# Editing a nanobody against 3-oxoacyl-[acyl-carrier-protein] reductase

The target, 3-oxoacyl-[acyl-carrier-protein] reductase: MSEADFEGRTVLVTGGSRGIGRACCLRLGKAGARVAVNYHSRADDALETARQVEALGAEAMTVQANVADETSVADMVARVNERLGSIDMLVNNAGIFEYVDHEHATLEHWKRTIEVNLTGLYIVTWAVKPQMIEKKFGRIVNMSSISALRPRPYGIAYAASKAGMIAFTQSTADALVSHNIRVNAVAPGLIETEIIDDVDQPTIDRLIDQTPMKRIGTPDEIADVVHYLLSEASRFMTGQTLVASGGRVMLP

The starting nanobody, numbered sequentially along its chain: EVQLVESGGGLVQPGGSLRLSCAASGFTLSGAVIGWFRQAPGQEREFVALIFGATGVADYEDSAKGRFTISRDNAKNTVYLQMNSLKPEDTGVYFCAAKVVIPDDDEVVDYWGQGTQVTVSS

Predicted starting complex, target first:
Amino acid sequence: MSEADFEGRTVLVTGGSRGIGRACCLRLGKAGARVAVNYHSRADDALETARQVEALGAEAMTVQANVADETSVADMVARVNERLGSIDMLVNNAGIFEYVDHEHATLEHWKRTIEVNLTGLYIVTWAVKPQMIEKKFGRIVNMSSISALRPRPYGIAYAASKAGMIAFTQSTADALVSHNIRVNAVAPGLIETEIIDDVDQPTIDRLIDQTPMKRIGTPDEIADVVHYLLSEASRFMTGQTLVASGGRVMLP
Amino acid sequence: EVQLVESGGGLVQPGGSLRLSCAASGFTLSGAVIGWFRQAPGQEREFVALIFGATGVADYEDSAKGRFTISRDNAKNTVYLQMNSLKPEDTGVYFCAAKVVIPDDDEVVDYWGQGTQVTVSS
């Protein structure tokens, strides 16, 4: 993968304050991109992400926005354009997961999950795509989940939102390809978090039993897939969803 | 490290009140359901109340309805059980428990606190 693909490029990463989003910011900054780190509420974490990107020798900024708020997103894009230039690459990673079982689920919980994870995806993409269309260049990666493909009973709204993202990826890829815009998705499996760090070994063993590679993935391993999909190494790929799960979920 | 630390237990007369606290660390409440269980000497633990951290939706066992209120403070990552109109049969060790969902896999891990003693003297 060539650093030339990212030099002089501006990347917006939504939900960039920690976890997979932070790893994406770091990976793309290391590749030479200018990085806009979006956050909603975790300003200190976002500043730390930007500091780490700058320590790698890349330009970074933080930018607050609620992806579910059209005015907030428009302001974000304007600020990124002012500071870092037009957006060449977009990583749609912002999202929420809120646990509720079916007996206690409410329409309000459903609406909130769909609004952030799916409507927010639309809002950010529609705010960014006009400048990509104008310059005939864009690379978009949407962060899905294996929950879209192997849904589970404790994440009904979440799974629906992540599955909708796959169809959104396919449809926007087809609609935008004539403008030299590629749109792909990543569906991560079980990825290292602070919660998992504290889990006892028998529970870890149970979690990875269904994973052929017999380990939990890292945020950096997902960021490598995102980097590939934004690079010219994937120039013949659009509308695709790459599953990065250690074999936990396999597509036919 | 996931921890649940109970406090607020004690000795109280029938008809009195106590407020139990469960301070959680190592996870955010929005990814969990948190509850209280009690155990009388020689008995199995029994469900008392639960709250979904994300929504605040609560549920209670029948004898607690109208007397106990479970609530949460997400800023303090803490769950409370307000116990009013206490009866001798409410005596026991009260355990905080959390069912924490591992993101993107929907696997569930249960955590328990050490318990706090509630004694209602007859």

All structures and binding effects described here come from computation, and none has been measured.

## The CDR2 face and CDR3

The first mutant makes A54K and V100L in the starting design, our initial reference. Binder A54 rests against target E98, while binder V100 grazes target I195. With these edits, the predicted affinity falls. The mutant has no reliable pose, so contacts cannot show which edit is responsible.

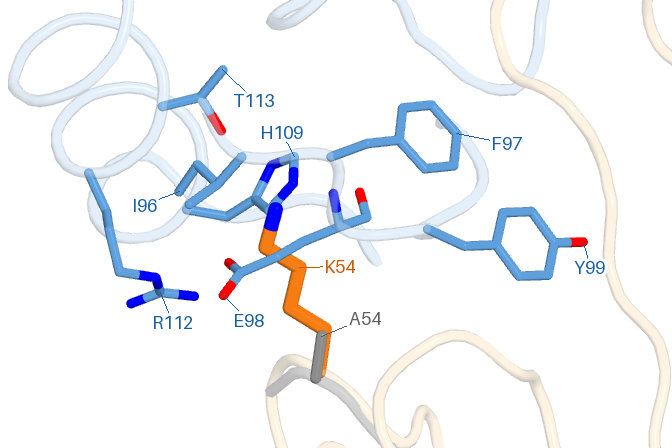
A54K overlaid on the reference pose near target E98 and R112, with the old side chain gray, the new one orange and target residues blue. The close-ups each come from a single predicted structure, whose polar contacts are dashed; the text goes by what most predictions agree on, which may be fewer bonds.

Next come T55W and D105W. T55 in CDR2 brushes target H109, and D105 in CDR3 forms salt bridges with target R150 and R248. The pair is predicted to impair binding. No dependable pose emerges, and tryptophan may be too bulky at either site.

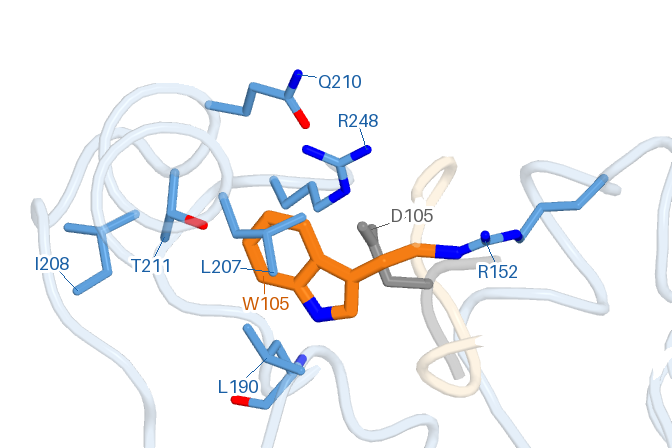
D105W among target L190, L207 and R248.

F52M and Y111G replace two aromatic residues. Binder F52 lies across target Y99, V100, D101 and H104, while binder Y111 just reaches target V199. The predicted verdict on binding is unfavorable. The new contacts are uncertain, but either ring may supply a fit that its replacement lacks.

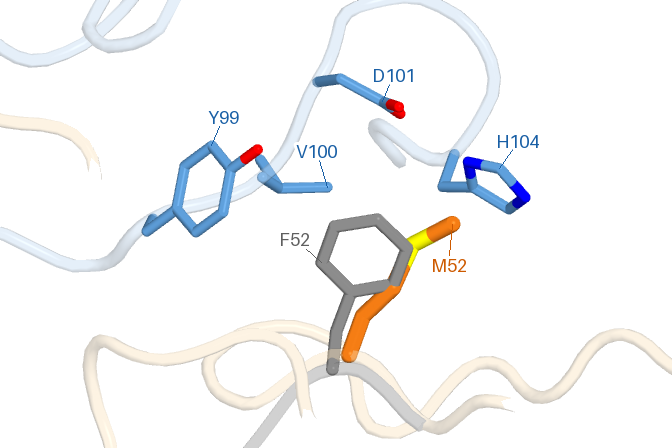
F52M overlaid on the reference pose beside target Y99, V100, D101 and H104.

T55H alone changes the threonine at the edge of target H109. The binder is expected to bind less tightly. It cannot be placed with confidence, though the result suggests that a ring fits poorly here.

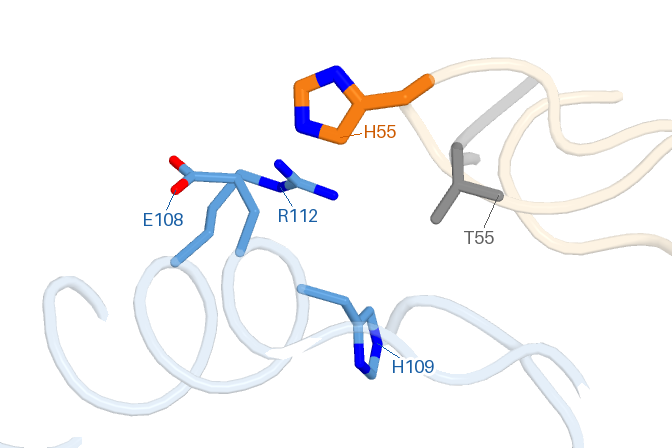
T55H overlaid on the reference pose near target E108, H109 and R112.

## Around target Y99 and I195

G31D and K99V both alter neighbors of target Y99, which binder G31 skims and binder K99 leans against. With these edits, the computed affinity drops. The pose is unresolved; the cost could come from the added negative charge or the loss of lysine's long side chain.

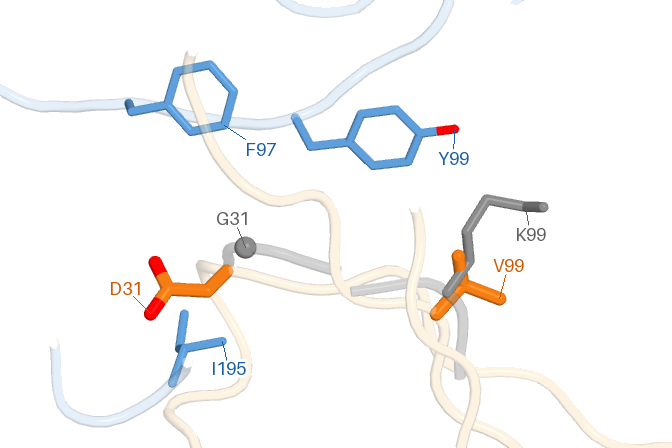
G31D and K99V near target F97, Y99 and I195.

F52S and V57Q change the CDR2 ring spanning target Y99 and H104, and a valine that also meets H104. Together they are expected to weaken binding. No convincing pose results, but polar replacements plausibly cover this surface less well.

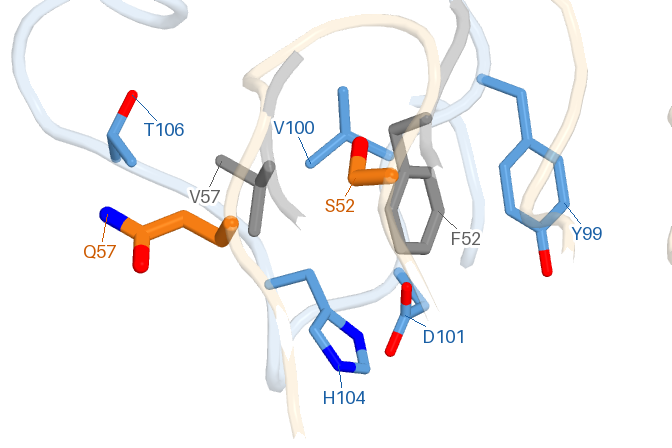
F52S and V57Q beside target Y99, V100, D101 and H104.

In CDR1, S30G and G31I replace residues in glancing contact with target Y99, and for S30 also target E98. The predicted verdict is favorable, and this mutant becomes the reference. Binder G30 makes a backbone-to-backbone hydrogen bond with target Y99, and I31 nestles against target F97 and I195. Elsewhere, binder T55 reaches target V100, and binder E1 approaches the like-charged target D198. Glycine's flexibility may permit the backbone pairing while isoleucine covers nonpolar surface, but their contributions are not separated.

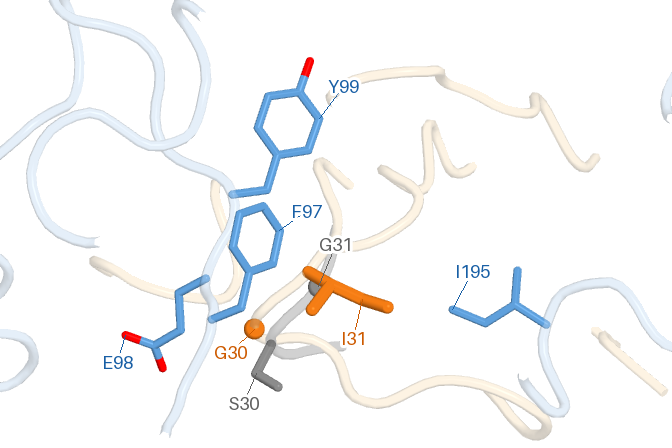
S30G and G31I with target F97, E98, Y99 and I195.

F52L again replaces the CDR2 ring, this time alongside I102R in CDR3, where isoleucine sits among target L190, I195 and I196. The binder is expected to bind far less tightly. There is no trustworthy pose. Burying a charge in that hydrophobic patch is a likely penalty, and losing the ring may add to it.

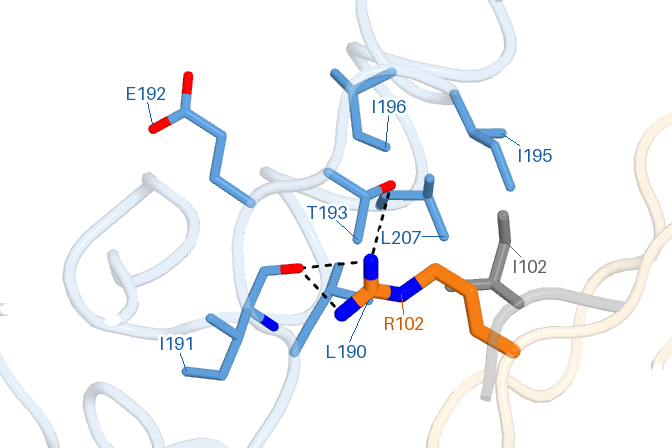
I102R among target L190, I195, I196 and L207.

I31S and A54G shorten two side chains. Binder I31 contacts target F97 and I195; A54 touches target E98 and hydrogen-bonds through its backbone to target R112. The predicted affinity stays about where it was, and the reference is unchanged. Both new residues make only faint contact, while binder V101 gains target Y154 and binder E1 leaves target D198. These shifts may offset each other, or isoleucine's bulk may matter little.

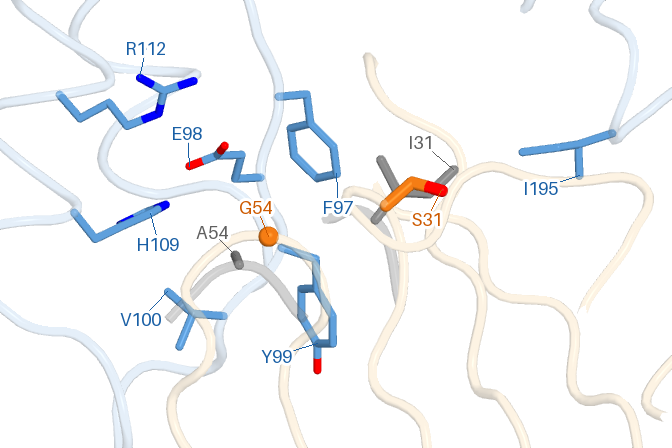
I31S and A54G near target F97, E98, R112 and I195.

F27V trims a CDR1 ring that rests on target I195. This edit is predicted to impair binding. V27 only grazes target D198, and the backbone bond between binder G30 and target Y99 disappears. Phenylalanine may therefore both cover the target and hold CDR1 in position.

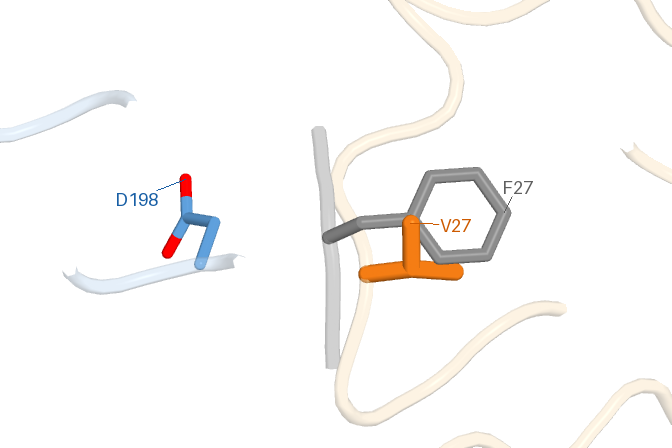
F27V near target D198, with the reference binder overlaid on the new pose.

A32T enlarges a CDR1 residue that scarcely reaches target Y99. The computed verdict is strongly unfavorable. T32 now presses against that tyrosine, but the pose shifts and binder G30 loses its backbone bond. Although CDR3 gains some packing, the branched side chain seems to push the binder out of register. Added contacts need not mean a better fit.

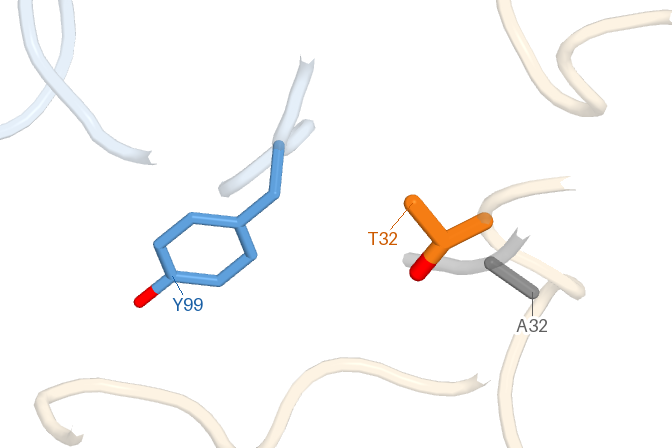
A32T beside target Y99.

## The acidic stretch of CDR3 and bonds to the target backbone

D106P replaces a binder aspartate that lies against target R152 and Y154 and hydrogen-bonds to the latter's backbone. The binder is expected to bind less tightly. Proline meets target F97 and Y154 and has a backbone hydrogen bond to that tyrosine, but binder E107 loses a salt bridge to target R206, and binder T55 loses a bond to target H104. A stiffer loop or the missing charge could be responsible.

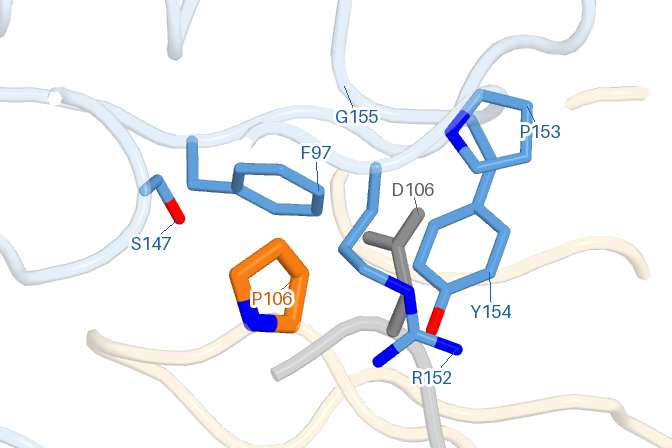
D106P with target F97, R152 and Y154.

T55S and Y111S change residues that hydrogen-bond to the target backbone, at H104 and I195 respectively. Binder T55 also fits against target V100, T106 and H109. With these edits, the modelled affinity falls sharply. No clear pose remains. Serine keeps a hydroxyl but lacks threonine's methyl group and tyrosine's reach, either of which could matter.

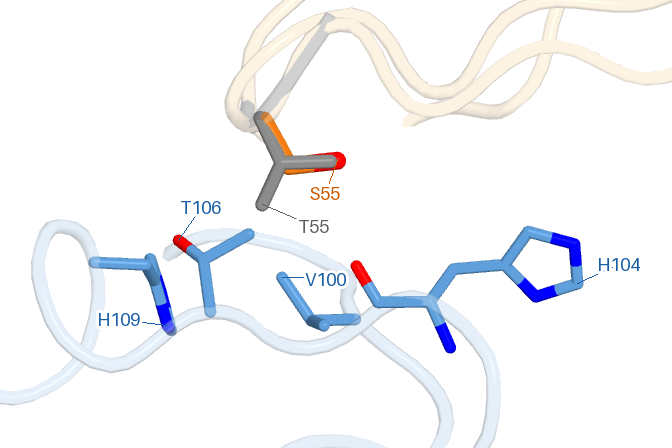
T55S overlaid on the reference pose among target V100, H104, T106 and H109.

D105S replaces the binder aspartate paired with target R248. It is predicted to improve binding, and is carried forward into the reference. S105 settles against target L190, binder D104 gains a hydrogen bond to target S147, and binder D106 forms a salt bridge with target R152. Binder F52 and K99 lose their packing against target Y99. Unlike tryptophan, a small neutral residue may give its acidic neighbors room to find partners while easing repulsion among them.

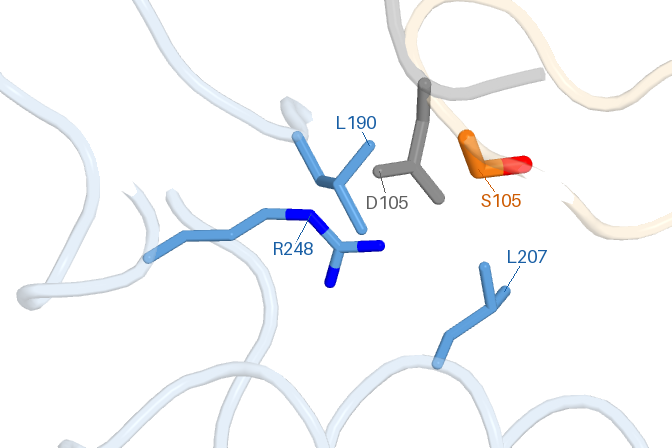
D105S near target L190, L207 and R248.

P103V and E107D flank that serine. Binder P103 touches target F97, while E107 contacts target L207 and forms a salt bridge with target R206. The predicted verdict is favorable, making this the new reference. V103 reaches target Y158 as well as F97, and D107 keeps the salt bridge. Binder D104 adds a bond to the backbone of target S147 and binder F52 regains target Y99, though the binder's N-terminus loses its hydrogen bonds to target D198. The loop may seat better through either edit or both.

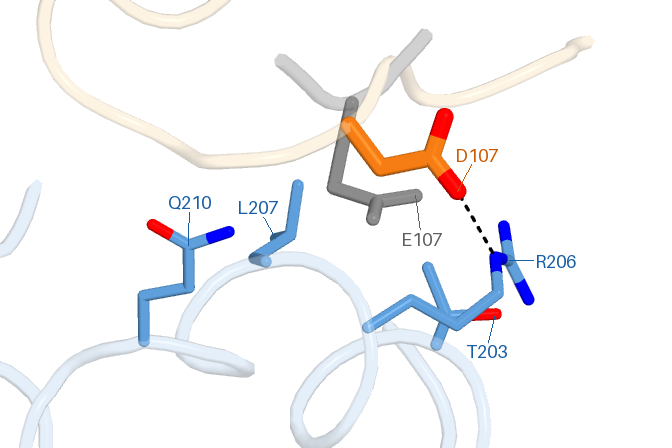
E107D with target T203, R206, L207 and Q210.

## Around target H104

V57T and Y111M alter a CDR2 valine lying against target H104 and the CDR3 tyrosine bonded to the backbone of target I195. The binder is expected to bind much less tightly. Its placement is uncertain. Methionine cannot reproduce tyrosine's hydroxyl bond, and threonine makes a nonpolar contact more polar, so either may contribute.

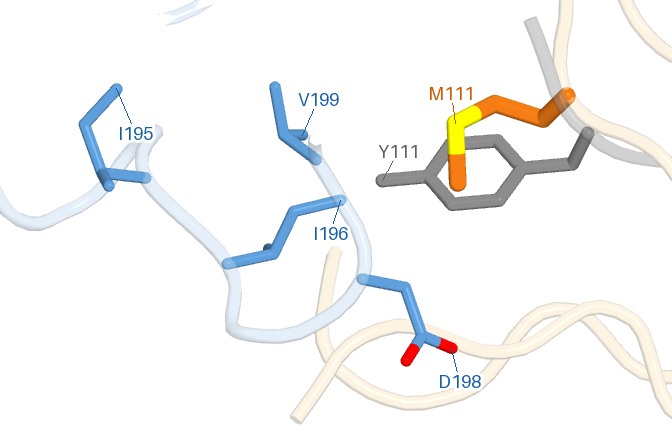
Y111M near target I195, I196, D198 and V199.

L50I and D59L both border target H104: binder L50 brushes it, while D59 lies against it and forms a hydrogen bond. With these edits, the predicted affinity falls steeply. No reliable pose is available. Leucine's inability to make that bond is a plausible cause, though altered branching at position 50 may also matter.

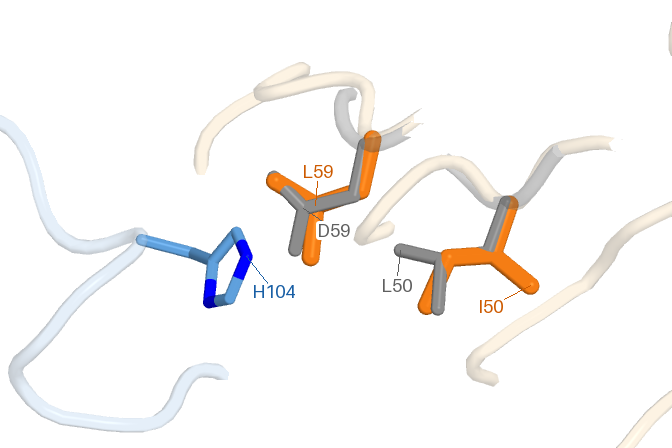
L50I and D59L overlaid on the reference pose beside target H104.

## The whole interface

The best design carries S30G, G31I, P103V, D105S and E107D, and is predicted to bind far better than the start, with a confidently modelled interface.

Its sequence: EVQLVESGGGLVQPGGSLRLSCAASGFTLGIAVIGWFRQAPGQEREFVALIFGATGVADYEDSAKGRFTISRDNAKNTVYLQMNSLKPEDTGVYFCAAKVVIVDSDDVVDYWGQGTQVTVSS

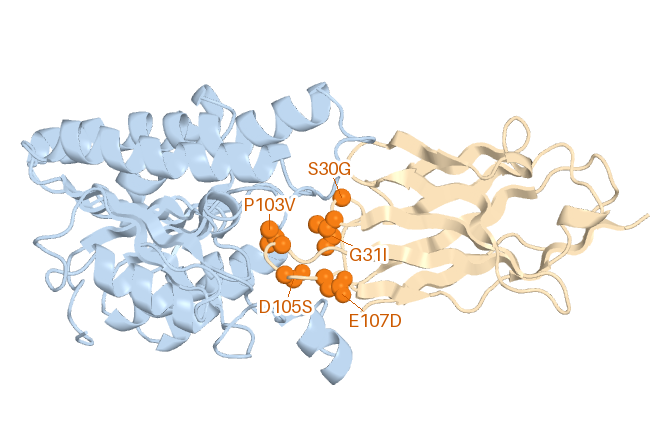
The final complex, with the target pale blue, the binder pale orange and side chains that differ from the start as orange spheres.

In CDR1, the predictions favor an aromatic F27 against target I195, G30 paired with the backbone of target Y99, and a small A32. Position 31 appears more tolerant. In CDR2, they favor surrounding target H104 with aromatic F52, compact T55, nonpolar V57 and hydrogen-bonding D59, although most of that evidence comes from paired edits.

In CDR3, the favored pattern is hydrophobic at binder positions 101 to 103, facing target F97, L190 and I195. A small neutral residue at 105 sits among aspartates that hydrogen-bond to target S145 and S147 and pair with target R152, R206 and R248. Binder Y111 supplies a hydroxyl that reaches the target backbone.

The predictions argue against threonine at binder position 32, valine at 27, a ring at 55 and proline at 106. Paired edits also suggest avoiding a charge at 102, bulk at 105 and the loss of either F52 or Y111.